# Editing an antibody Fv against a molybdopterin synthase sulfur carrier subunit

Target, the molybdopterin synthase sulfur carrier subunit from Eubacteriales: MSGGGCMVTVKIFGVARLRAGTGTFRCDENEVKNIDGLLNRIPNTTRKEAKDLVVLVNGNPAGRHRSLKDGDEVALLAPAGGG

Starting Fv, with heavy (HC) and light (LC) chains each numbered sequentially: VH: QVQLVQSGAEVKKPGSSVKVSCKASGGSIIRYAISWVRQAPGQGLEWMGWIILIIDKTNYAQKFQGRVIITADESSNTAYMELNSLKSEDTAVYYCAKEDLFGTPYSDDDVPNYFDIWGQGTMVTVSS VL: DIVLTQTPLSLPVSLGDQASISCRSSQSVDEDDSDTSPHWYLQKPGQSPKLLIYKISNRDSGVPDRFSGSGSGTDFTLKISRVEAEDLGVYFCSQVSDNGRFTFGAGTKLELK

A model of the two together, with the target as the first chain:
């Protein structure tokens, strides 16, 4: 049972969802300082695979230094398929 | 090249609703954040809200919360903005504008957060 | 929500003048995190707005180098080194908040004296 922590909800879209084996997960915002740290927490996903994802925080494209706070909604998008 | 083409001008009575369309060509709307921005005659730009279809999310400016509904349809490649309970002060040109979500992969140096393409605008006049 | 204050609201010029437009934000842009950096749009008479400068200082494709943007923290500036007739119109700064909501400044009308 968790106390009152800061929580970030992460949703995974496209082929990245199939690779991860889940469409969503949560992170404690106090343990994951920014997007770069978050990308290390994606289930079944290597760091190399995570580096190619498009990241939205609250619908806003975000870089790896973007800080996370309680209640943030993160979307991880696979790039449109290459040819 | 990507274009956003909006539906034609409308004249509405107070208390009614309007629904403006924004059809994308040269690209797929599921790749975009589509914002609606209005401009009353002689006035500045006022952001109303966006839809991001791929994540099934909308976000509305506080001023319009409860009166605006933004939707999109992937099959027709079209976004819509509906404004309810119209008043004379809602007379404005309504623009759609896009942000390309799939431009550059994750990077700390190159994050788009701007409207790169705008529709031509739709004049909505609210009068008795 | 972010408030963007543009000055001046009207900027009368002669062709060939240097012009300078200020945009002040209620929210400081973190030097380590540029996700919320402001942008500039130009709306020429009778036209839709068009992107001019993104992320403080980067010119959009096709924008002449007489346009330059600068600034940090809460204070941002757009300069035109030599105004031409095609530069006339209304300039808007814009910024997105951490919550994904956009704000525009009130606009600066660049017009002939």
């Amino acid at each position: 049972m968790s106390g009152g922590g800061c929580m970030v909800t992460v949703k995974i879209f496209g082929v990245a969802r199939l690779r991860a084996g889940t469409g969503t997960f949560r992170c404690d915002e106090n343990e994951v300082k920014n997007i770069d740290g978050l990308l290390n927490r994606i289930p079944n996903t290597t760091r190399k695979e995570a580096k190619d994802l498009v990241v939205l925080v609250n619908g806003n494209p975000a870089g790896r230094h973007r800080s996370l706070k309680d209640g943030d909604e993160v979307a991880l998008l696979a790039p449109a398929g290459g040819g | 090249q990507v274009q956003l083409v909006q539906s034609g001008a409308e004249v509405k009575k107070p208390g009614s609703s309007v629904k403006v369309s924004c059809k994308a060509s040269g690209g797929s709307i599921i790749r975009y954040a589509i914002s609606w921005v209005r401009q009353a005659p002689g006035q500045g730009l006022e952001w109303m809200g966006w839809i991001i279809l791929i994540i099934d999310k909308t976000n509305y400016a506080q001023k319009f919360q409860g009166r605006v509904i933004i939707t999109a349809d992937e099959s027709s490649n079209t976004a819509y903005m509906e404004l309810n309970s119209l008043k004379s002060e809602d007379t404005a040109v309504y623009y759609c504008a896009k942000e390309d979500l799939f431009g550059t992969p994750y990077s700390d140096d190159d994050v788009p957060n701007y409207f790169d393409i705008w529709g031509q605008g739709t004049m909505v006049t609210v009068s008795s | 929500d972010i408030v963007l204050t543009q000055t001046p609201l009207s900027l009368p010029v002669s062709l060939g003048d240097q012009a300078s437009i200020s945009c002040r934000s209620s929210q400081s842009v973190d030097e380590d995190d540029s996700d919320t950096s402001p942008h500039w749009y130009l709306q020429k008479p009778g036209q839709s707005p068009k992107l001019l400068i993104y992320k403080i200082s980067n010119r959009d494709s096709g924008v002449p180098d007489r346009f330059s943007g600068s600034g940090s923290g809460t204070d941002f500036t757009l300069k035109i080194s030599r105004v031409e007739a095609e530069d006339l119109g209304v300039y808007f700064c814009s910024q997105v908040s951490d919550n994904g909501r956009f704000t525009f400044g009130a606009g600066t009308k660049l017009e002939l004296k």

Every structure here, and every gain, loss or tie in binding, is computed rather than measured.

## Design 1: HC I54T

With the starting Fv as the reference, what does threonine in place of this CDR-H2 isoleucine do?

Prediction: Computed binding stays about level. HC Thr54 rests against target Leu77, a strand residue, just as isoleucine does. Threonine is more polar but keeps the branched shape and a methyl group, which may be all this contact needs. The edit is not kept.

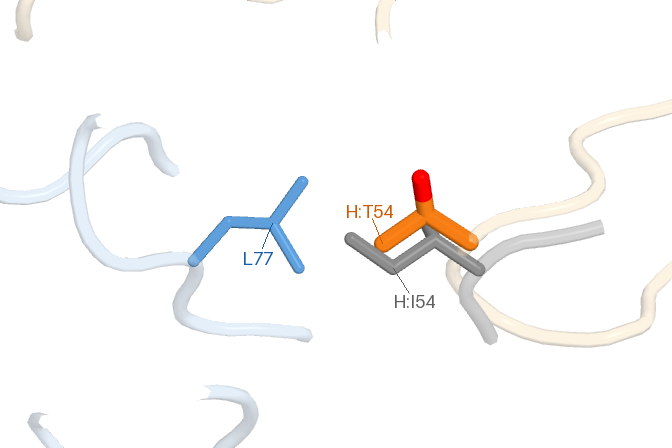
HC I54T beside target Leu77, with the old side chain gray, the new one orange and target residues blue. These views use one predicted model apiece and draw its polar contacts as dashes; only those that persist from model to model count as bonds in the text.

## Design 2: HC P112I

How does isoleucine compare with proline in CDR-H3?

Prediction: Predicted affinity decreases sharply. In the reference, HC Pro112 lies against Pro61 in a target loop; with isoleucine, no reliable binding pose emerges. Both side chains are nonpolar, so proline's compact ring or its restraint on the backbone is probably what matters. The reference stays.

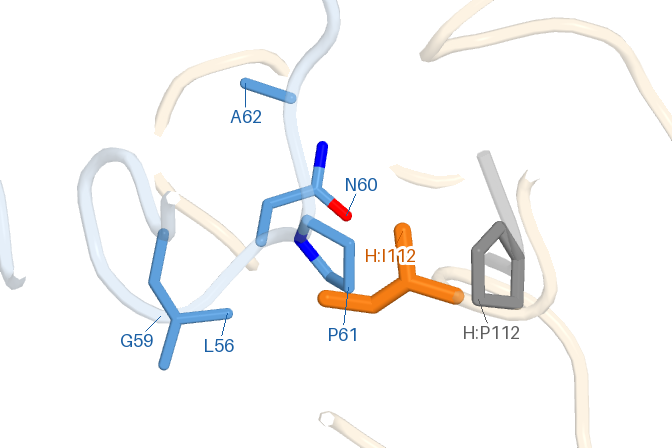
HC P112I laid onto the reference pose, near target residues Leu56 and Gly59 through Ala62.

## Design 3: LC D35G

What follows from removing this CDR-L1 side chain?

Prediction: The design underperforms in silico. LC Asp35 sits against target Ala62 and Arg66, forms a salt bridge with that arginine and hydrogen-bonds to the backbone of target Gly63. Glycine offers no side chain for these interactions, a likely reason for the loss, though the variant's pose is too uncertain to confirm it. The edit is dropped.

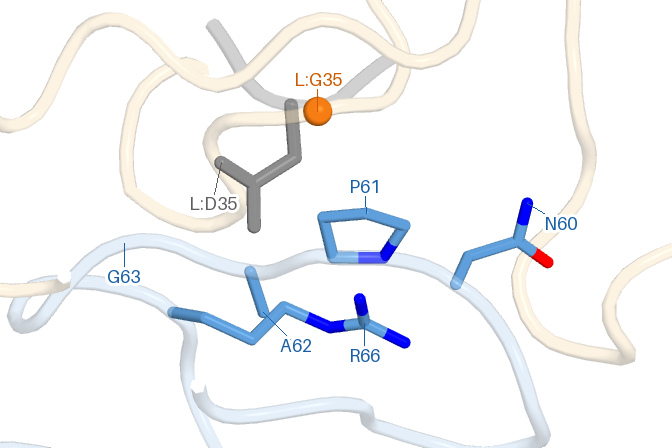
LC D35G near target Asn60 through Gly63 and Arg66.

## Design 4: HC Y106W + LC V96L

What happens when CDR-H3 and CDR-L3 each receive a larger side chain?

Prediction: The design roughly ties with the reference by the score. HC Tyr106 only grazes target Leu53, Val55, Ala62 and Arg64, whereas tryptophan's broader ring settles against target Leu39, Val55 and Arg64. LC Leu96 keeps valine's contact with target Asn60. However, LC Asp98 loses its backbone hydrogen bond to target Asn58 and its salt bridge with target Lys69. Gains and losses may cancel, and neither edit is kept.

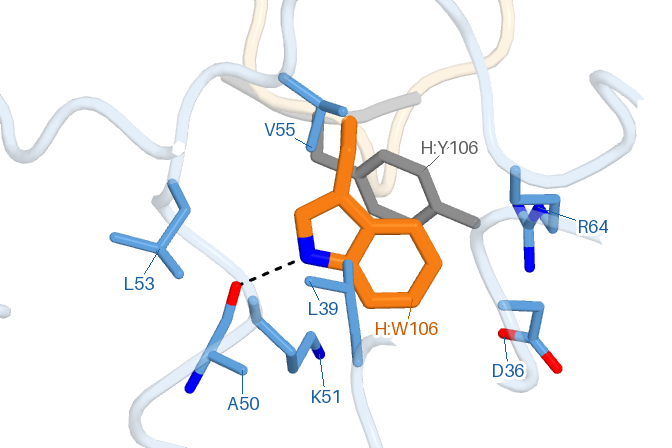
HC Y106W among target residues including Leu39, Leu53, Val55 and Arg64.

## Design 5: HC E99N + HC P112S

How does CDR-H3 respond to asparagine and serine at these positions?

Prediction: Computed binding goes down steeply. In the reference, HC Glu99 brushes target Pro61 and HC Pro112 packs against it; the variant cannot be placed with confidence. Losing the proline ring is a plausible cause, given design 2, but the pairing leaves each edit's share unknown. Both are discarded.

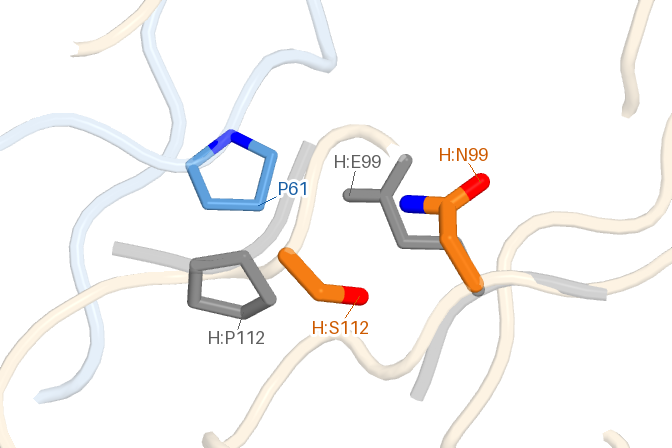
HC E99N + HC P112S laid onto the reference pose beside target Pro61.

## Design 6: HC P112S + LC S37Y

What if that serine is paired with a tyrosine in CDR-L1?

Prediction: The pair is predicted to diminish binding greatly. LC Ser37 has no stable target contact to lose, while the HC edit removes the ring lying on target Pro61. That again casts suspicion on HC position 112, although, with no dependable pose, crowding by the tyrosine cannot be excluded. The reference is unchanged.

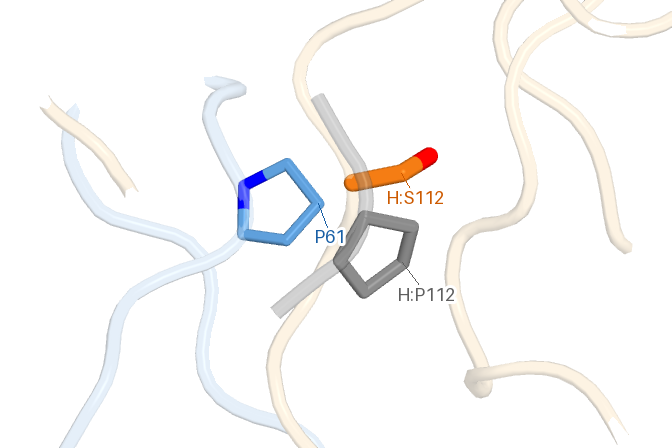
HC P112S laid onto the reference pose next to target Pro61.

## Design 7: LC D32E

What is the effect of lengthening an acidic side chain in CDR-L1?

Prediction: Predicted affinity is essentially unchanged. LC Asp32 and its glutamate replacement both merely skim target His65. An extra methylene with the same charge seems to matter little at the fringe of the interface. The edit is not adopted.

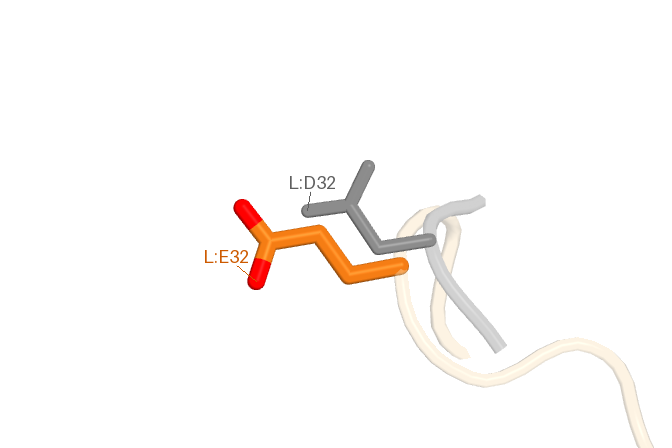
LC D32E, with no target residue close enough to be drawn.

## Design 8: HC I52L + HC V111I

How do two conservative hydrophobic edits, in CDR-H2 and CDR-H3, fare?

Prediction: The design is far inferior by the score. In the reference, HC Ile52 fits against target Leu56 and Gly59, and HC Val111 against target Pro61 and Ala62. The variant yields no trustworthy pose. Shifted branching or an added carbon could spoil a close fit, but either edit or both could be responsible. Neither is kept.

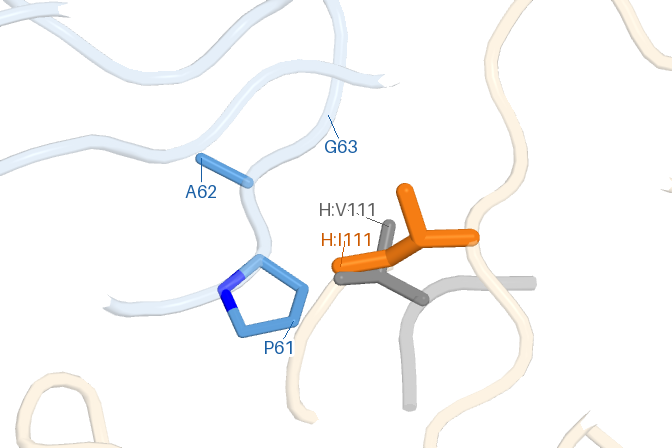
HC V111I beside target Pro61, Ala62 and Gly63.

## Design 9: HC P112S + LC N99V

What does the CDR-H3 serine do alongside a valine in CDR-L3?

Prediction: The design underperforms badly in silico. LC Asn99 makes only glancing contact with target Asn58, HC Pro112 packs against target Pro61, and the variant's placement is unresolved. Serine is not tested alone, but its three pairings and the lone isoleucine edit all suggest that the proline matters. The starting Fv remains the reference.

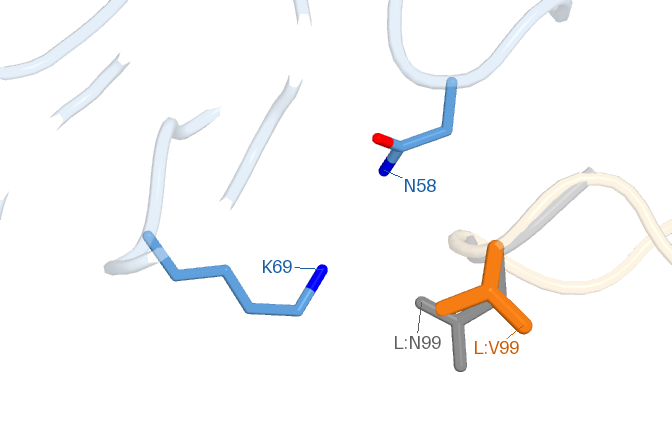
LC N99V laid onto the reference pose near target Asn58 and Lys69.

## Design 10: HC E99R + HC L101E

What comes of reversing one charge in CDR-H3 and adding another nearby?

Prediction: Predicted affinity increases. HC Glu99 only brushes target Pro61, but the longer arginine donates a hydrogen bond to the backbone of target Gly59. HC Leu101 grazes target Val54, Leu56 and Pro61, while its glutamate replacement lightly touches target Ala80.

The pose also shifts. HC Arg31 meets target Ala80, HC Phe102 trades target Leu77 and Pro79 for Leu56 and Pro61, and HC Asn113 loses its hydrogen bond to the target Pro61 backbone. The new arginine bond may help, but the gain belongs to the pair. This design becomes the reference.

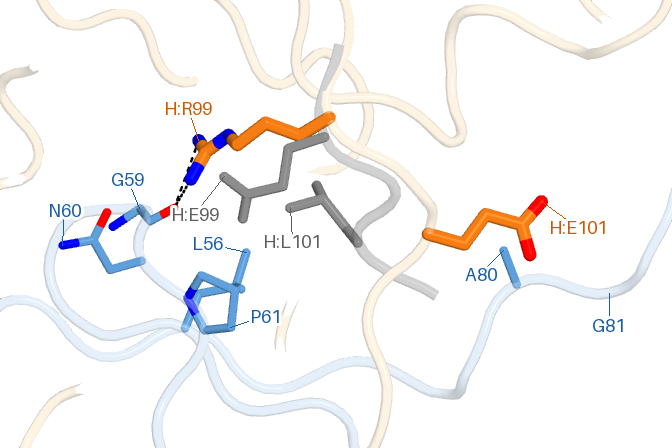
HC E99R + HC L101E near target Leu56, Gly59 through Pro61, Ala80 and Gly81.

## Design 11: HC T104S

What does removing a methyl group from this CDR-H3 residue do?

Prediction: Computed binding goes up. HC Thr104 presses against target Asp52 and Leu53, whereas serine just skims target Val54. HC Gly103 gains a backbone-to-backbone hydrogen bond with target Ala80, and HC Ile55 and Phe102 now contact target Leu77. In exchange, HC Phe102 leaves target Val54 and Pro61, and HC Pro105 leaves target Ile35.

The smaller, unbranched side chain may let the loop settle more favorably, so the benefit appears indirect. The edit joins the previous pair in the new reference.

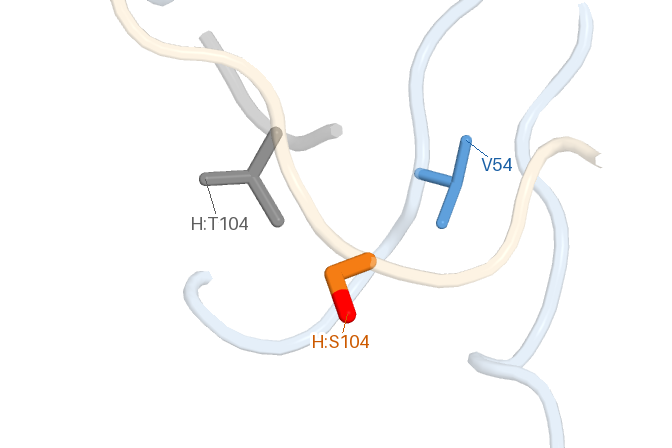
HC T104S near target Val54, with the previous binder laid onto the new pose.

## Design 12: HC E101L + LC D35S

What happens if leucine returns to CDR-H3 while serine enters CDR-L1?

Prediction: The design is inferior by the score. Neither HC Glu101 nor LC Asp35 holds a steady target contact in the current reference. The leucine packs against target Leu56, and the serine grazes target Pro61 and Arg66.

HC Arg99 gains a hydrogen bond to target Asn60, and HC Phe102 picks up target Val54 and Pro79. But HC Arg31 lets go of target Ala78 and Ala80, and HC Ile54 leaves target Leu77. These losses may outweigh the gains. Neither edit is kept.

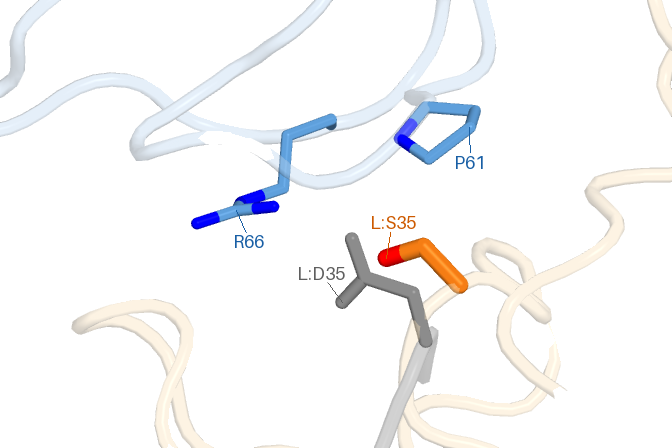
LC D35S near target Pro61 and Arg66.

## Design 13: HC Y106N + LC V96P

How do asparagine in CDR-H3 and proline in CDR-L3 compare with the reference?

Prediction: Predicted affinity decreases substantially. HC Tyr106 now covers target Val54, Pro61 and Ala62, but asparagine only brushes target Arg64. Proline at LC position 96 loses valine's faint contact with target Asn60.

New hydrogen bonds link HC Arg99 to target Asn60 and LC Asp98 to target Arg66, while HC Ile55, Gly103 and Pro105 lose their contacts with target Leu77, Ala80 and Asp52, respectively. A small amide is probably a poor substitute for an aromatic ring on this nonpolar patch, though the LC proline may contribute. Both edits are dropped.

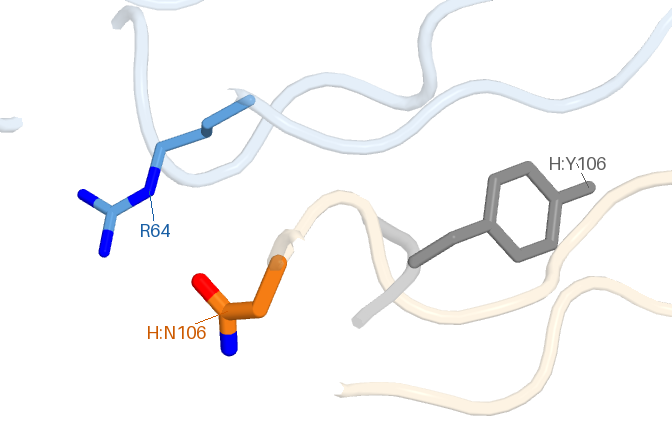
HC Y106N near target Arg64, with the reference binder laid onto the new pose.

## Design 14: HC S104N + LC D35S

What results from asparagine at HC position 104 together with the CDR-L1 serine?

Prediction: Computed binding goes down markedly. HC Asn104 loses serine's light touch on target Val54, and LC Ser35 only grazes target Pro61. The bond between HC Gly103 and target Ala80 disappears, and HC Tyr106 moves from target Val54 and Pro61 to Leu39 and Lys51. Extra bulk at HC position 104 may displace the loop, consistent with serine outperforming threonine in silico, but the LC edit is not ruled out. The reference stands.

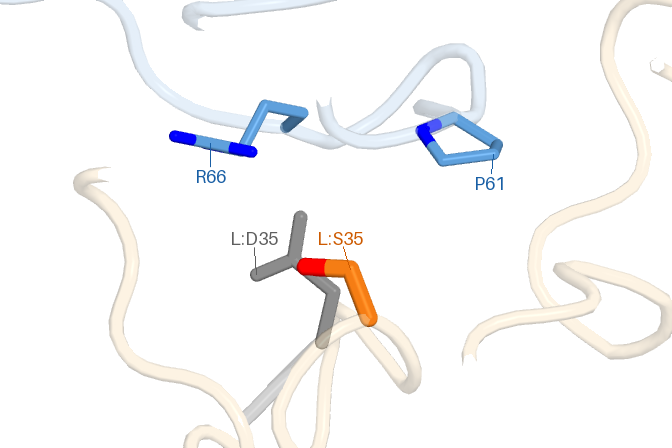
LC D35S beside target Pro61 and Arg66.

## Design 15: HC E101L

What does restoring this CDR-H3 leucine do on its own?

Prediction: The edit is predicted to diminish binding strongly. HC Glu101 has no persistent target contact, and leucine only skims target Val54 and Leu56, so the position's own contacts do not explain the drop.

As in design 12, HC Arg31 loses target Ala78 and Ala80, and HC Ile54 loses target Leu77. HC Arg99, HC Phe102 and LC Asp98 gain contacts with target Asn60, Pro79 and Arg66, respectively, apparently without compensating. Glutamate may act indirectly by supporting the loop arrangement, and it is retained.

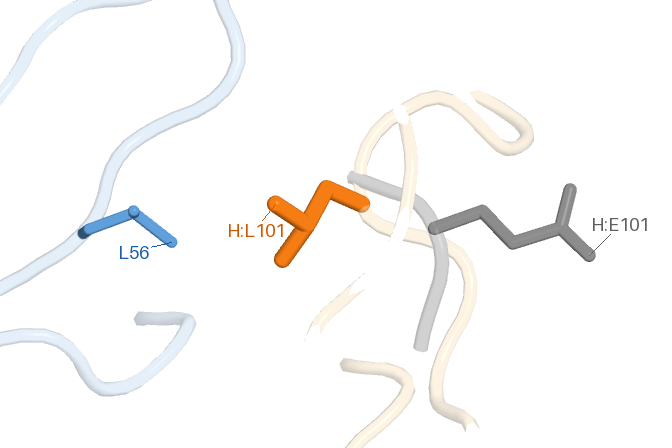
HC E101L near target Leu56.

## Design 16: HC R99N

How does asparagine compare with arginine at this CDR-H3 position?

Prediction: The design underperforms by a wide margin in silico. HC Arg99 hydrogen-bonds to the backbone of target Gly59, and with asparagine no convincing pose is found. Asparagine can donate hydrogen bonds too, but it is shorter and neutral, so reach or charge probably matters. Arginine stays.

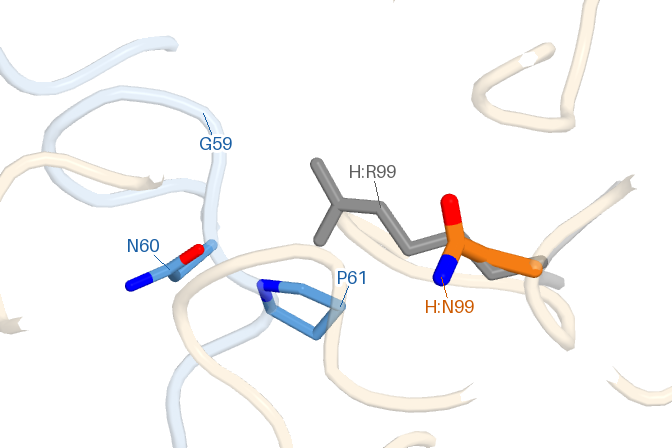
HC R99N laid onto the reference pose near target Gly59, Asn60 and Pro61.

## The final design and what the target wants

The best is design 11, carrying HC E99R + HC L101E + HC T104S. Its predicted affinity is far above that of the starting Fv, and its modelled interface is moderately confident.

Final sequence: VH: QVQLVQSGAEVKKPGSSVKVSCKASGGSIIRYAISWVRQAPGQGLEWMGWIILIIDKTNYAQKFQGRVIITADESSNTAYMELNSLKSEDTAVYYCAKRDEFGSPYSDDDVPNYFDIWGQGTMVTVSS VL: DIVLTQTPLSLPVSLGDQASISCRSSQSVDEDDSDTSPHWYLQKPGQSPKLLIYKISNRDSGVPDRFSGSGSGTDFTLKISRVEAEDLGVYFCSQVSDNGRFTFGAGTKLELK

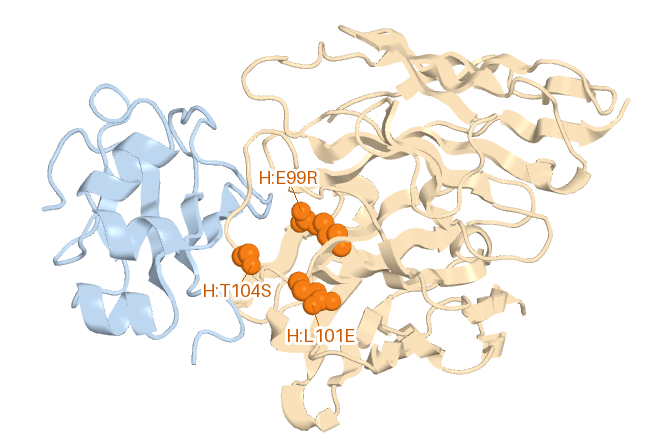
The final complex, with the target pale blue, the binder pale orange and side chains that differ from the start as orange spheres.

The predictions favor a closely fitted CDR-H3 around the target loop containing Gly59 and Pro61. That means a long hydrogen-bond donor, arginine, at HC position 99, proline at HC 112, and probably an aromatic ring at HC 106 over target Val54, Pro61 and Ala62. They also favor glutamate at HC 101 and a small serine at HC 104, apparently for positioning HC Arg31 and Gly103 near target Ala78 and Ala80.

On the target's strands, nonpolar HC Ile54, Ile55 and Phe102 together cover Phe13, Leu56, Ala75 and Leu77, with threonine tolerated at HC 54 in the starting Fv. Polar links complete the model, though none is tested by a direct edit: HC Lys57 to target Glu73, HC Asp108 to target His65, LC Asp33 to target Ser67, and LC Asp98 to target Lys69.

The predictions argue against replacing HC Pro112, shortening HC Arg99 to asparagine, restoring HC Leu101, putting glycine at LC 35 in the starting Fv, or combining HC I52L + HC V111I. Here, preserving the fit of the loops appears to count for more than adding hydrophobic bulk.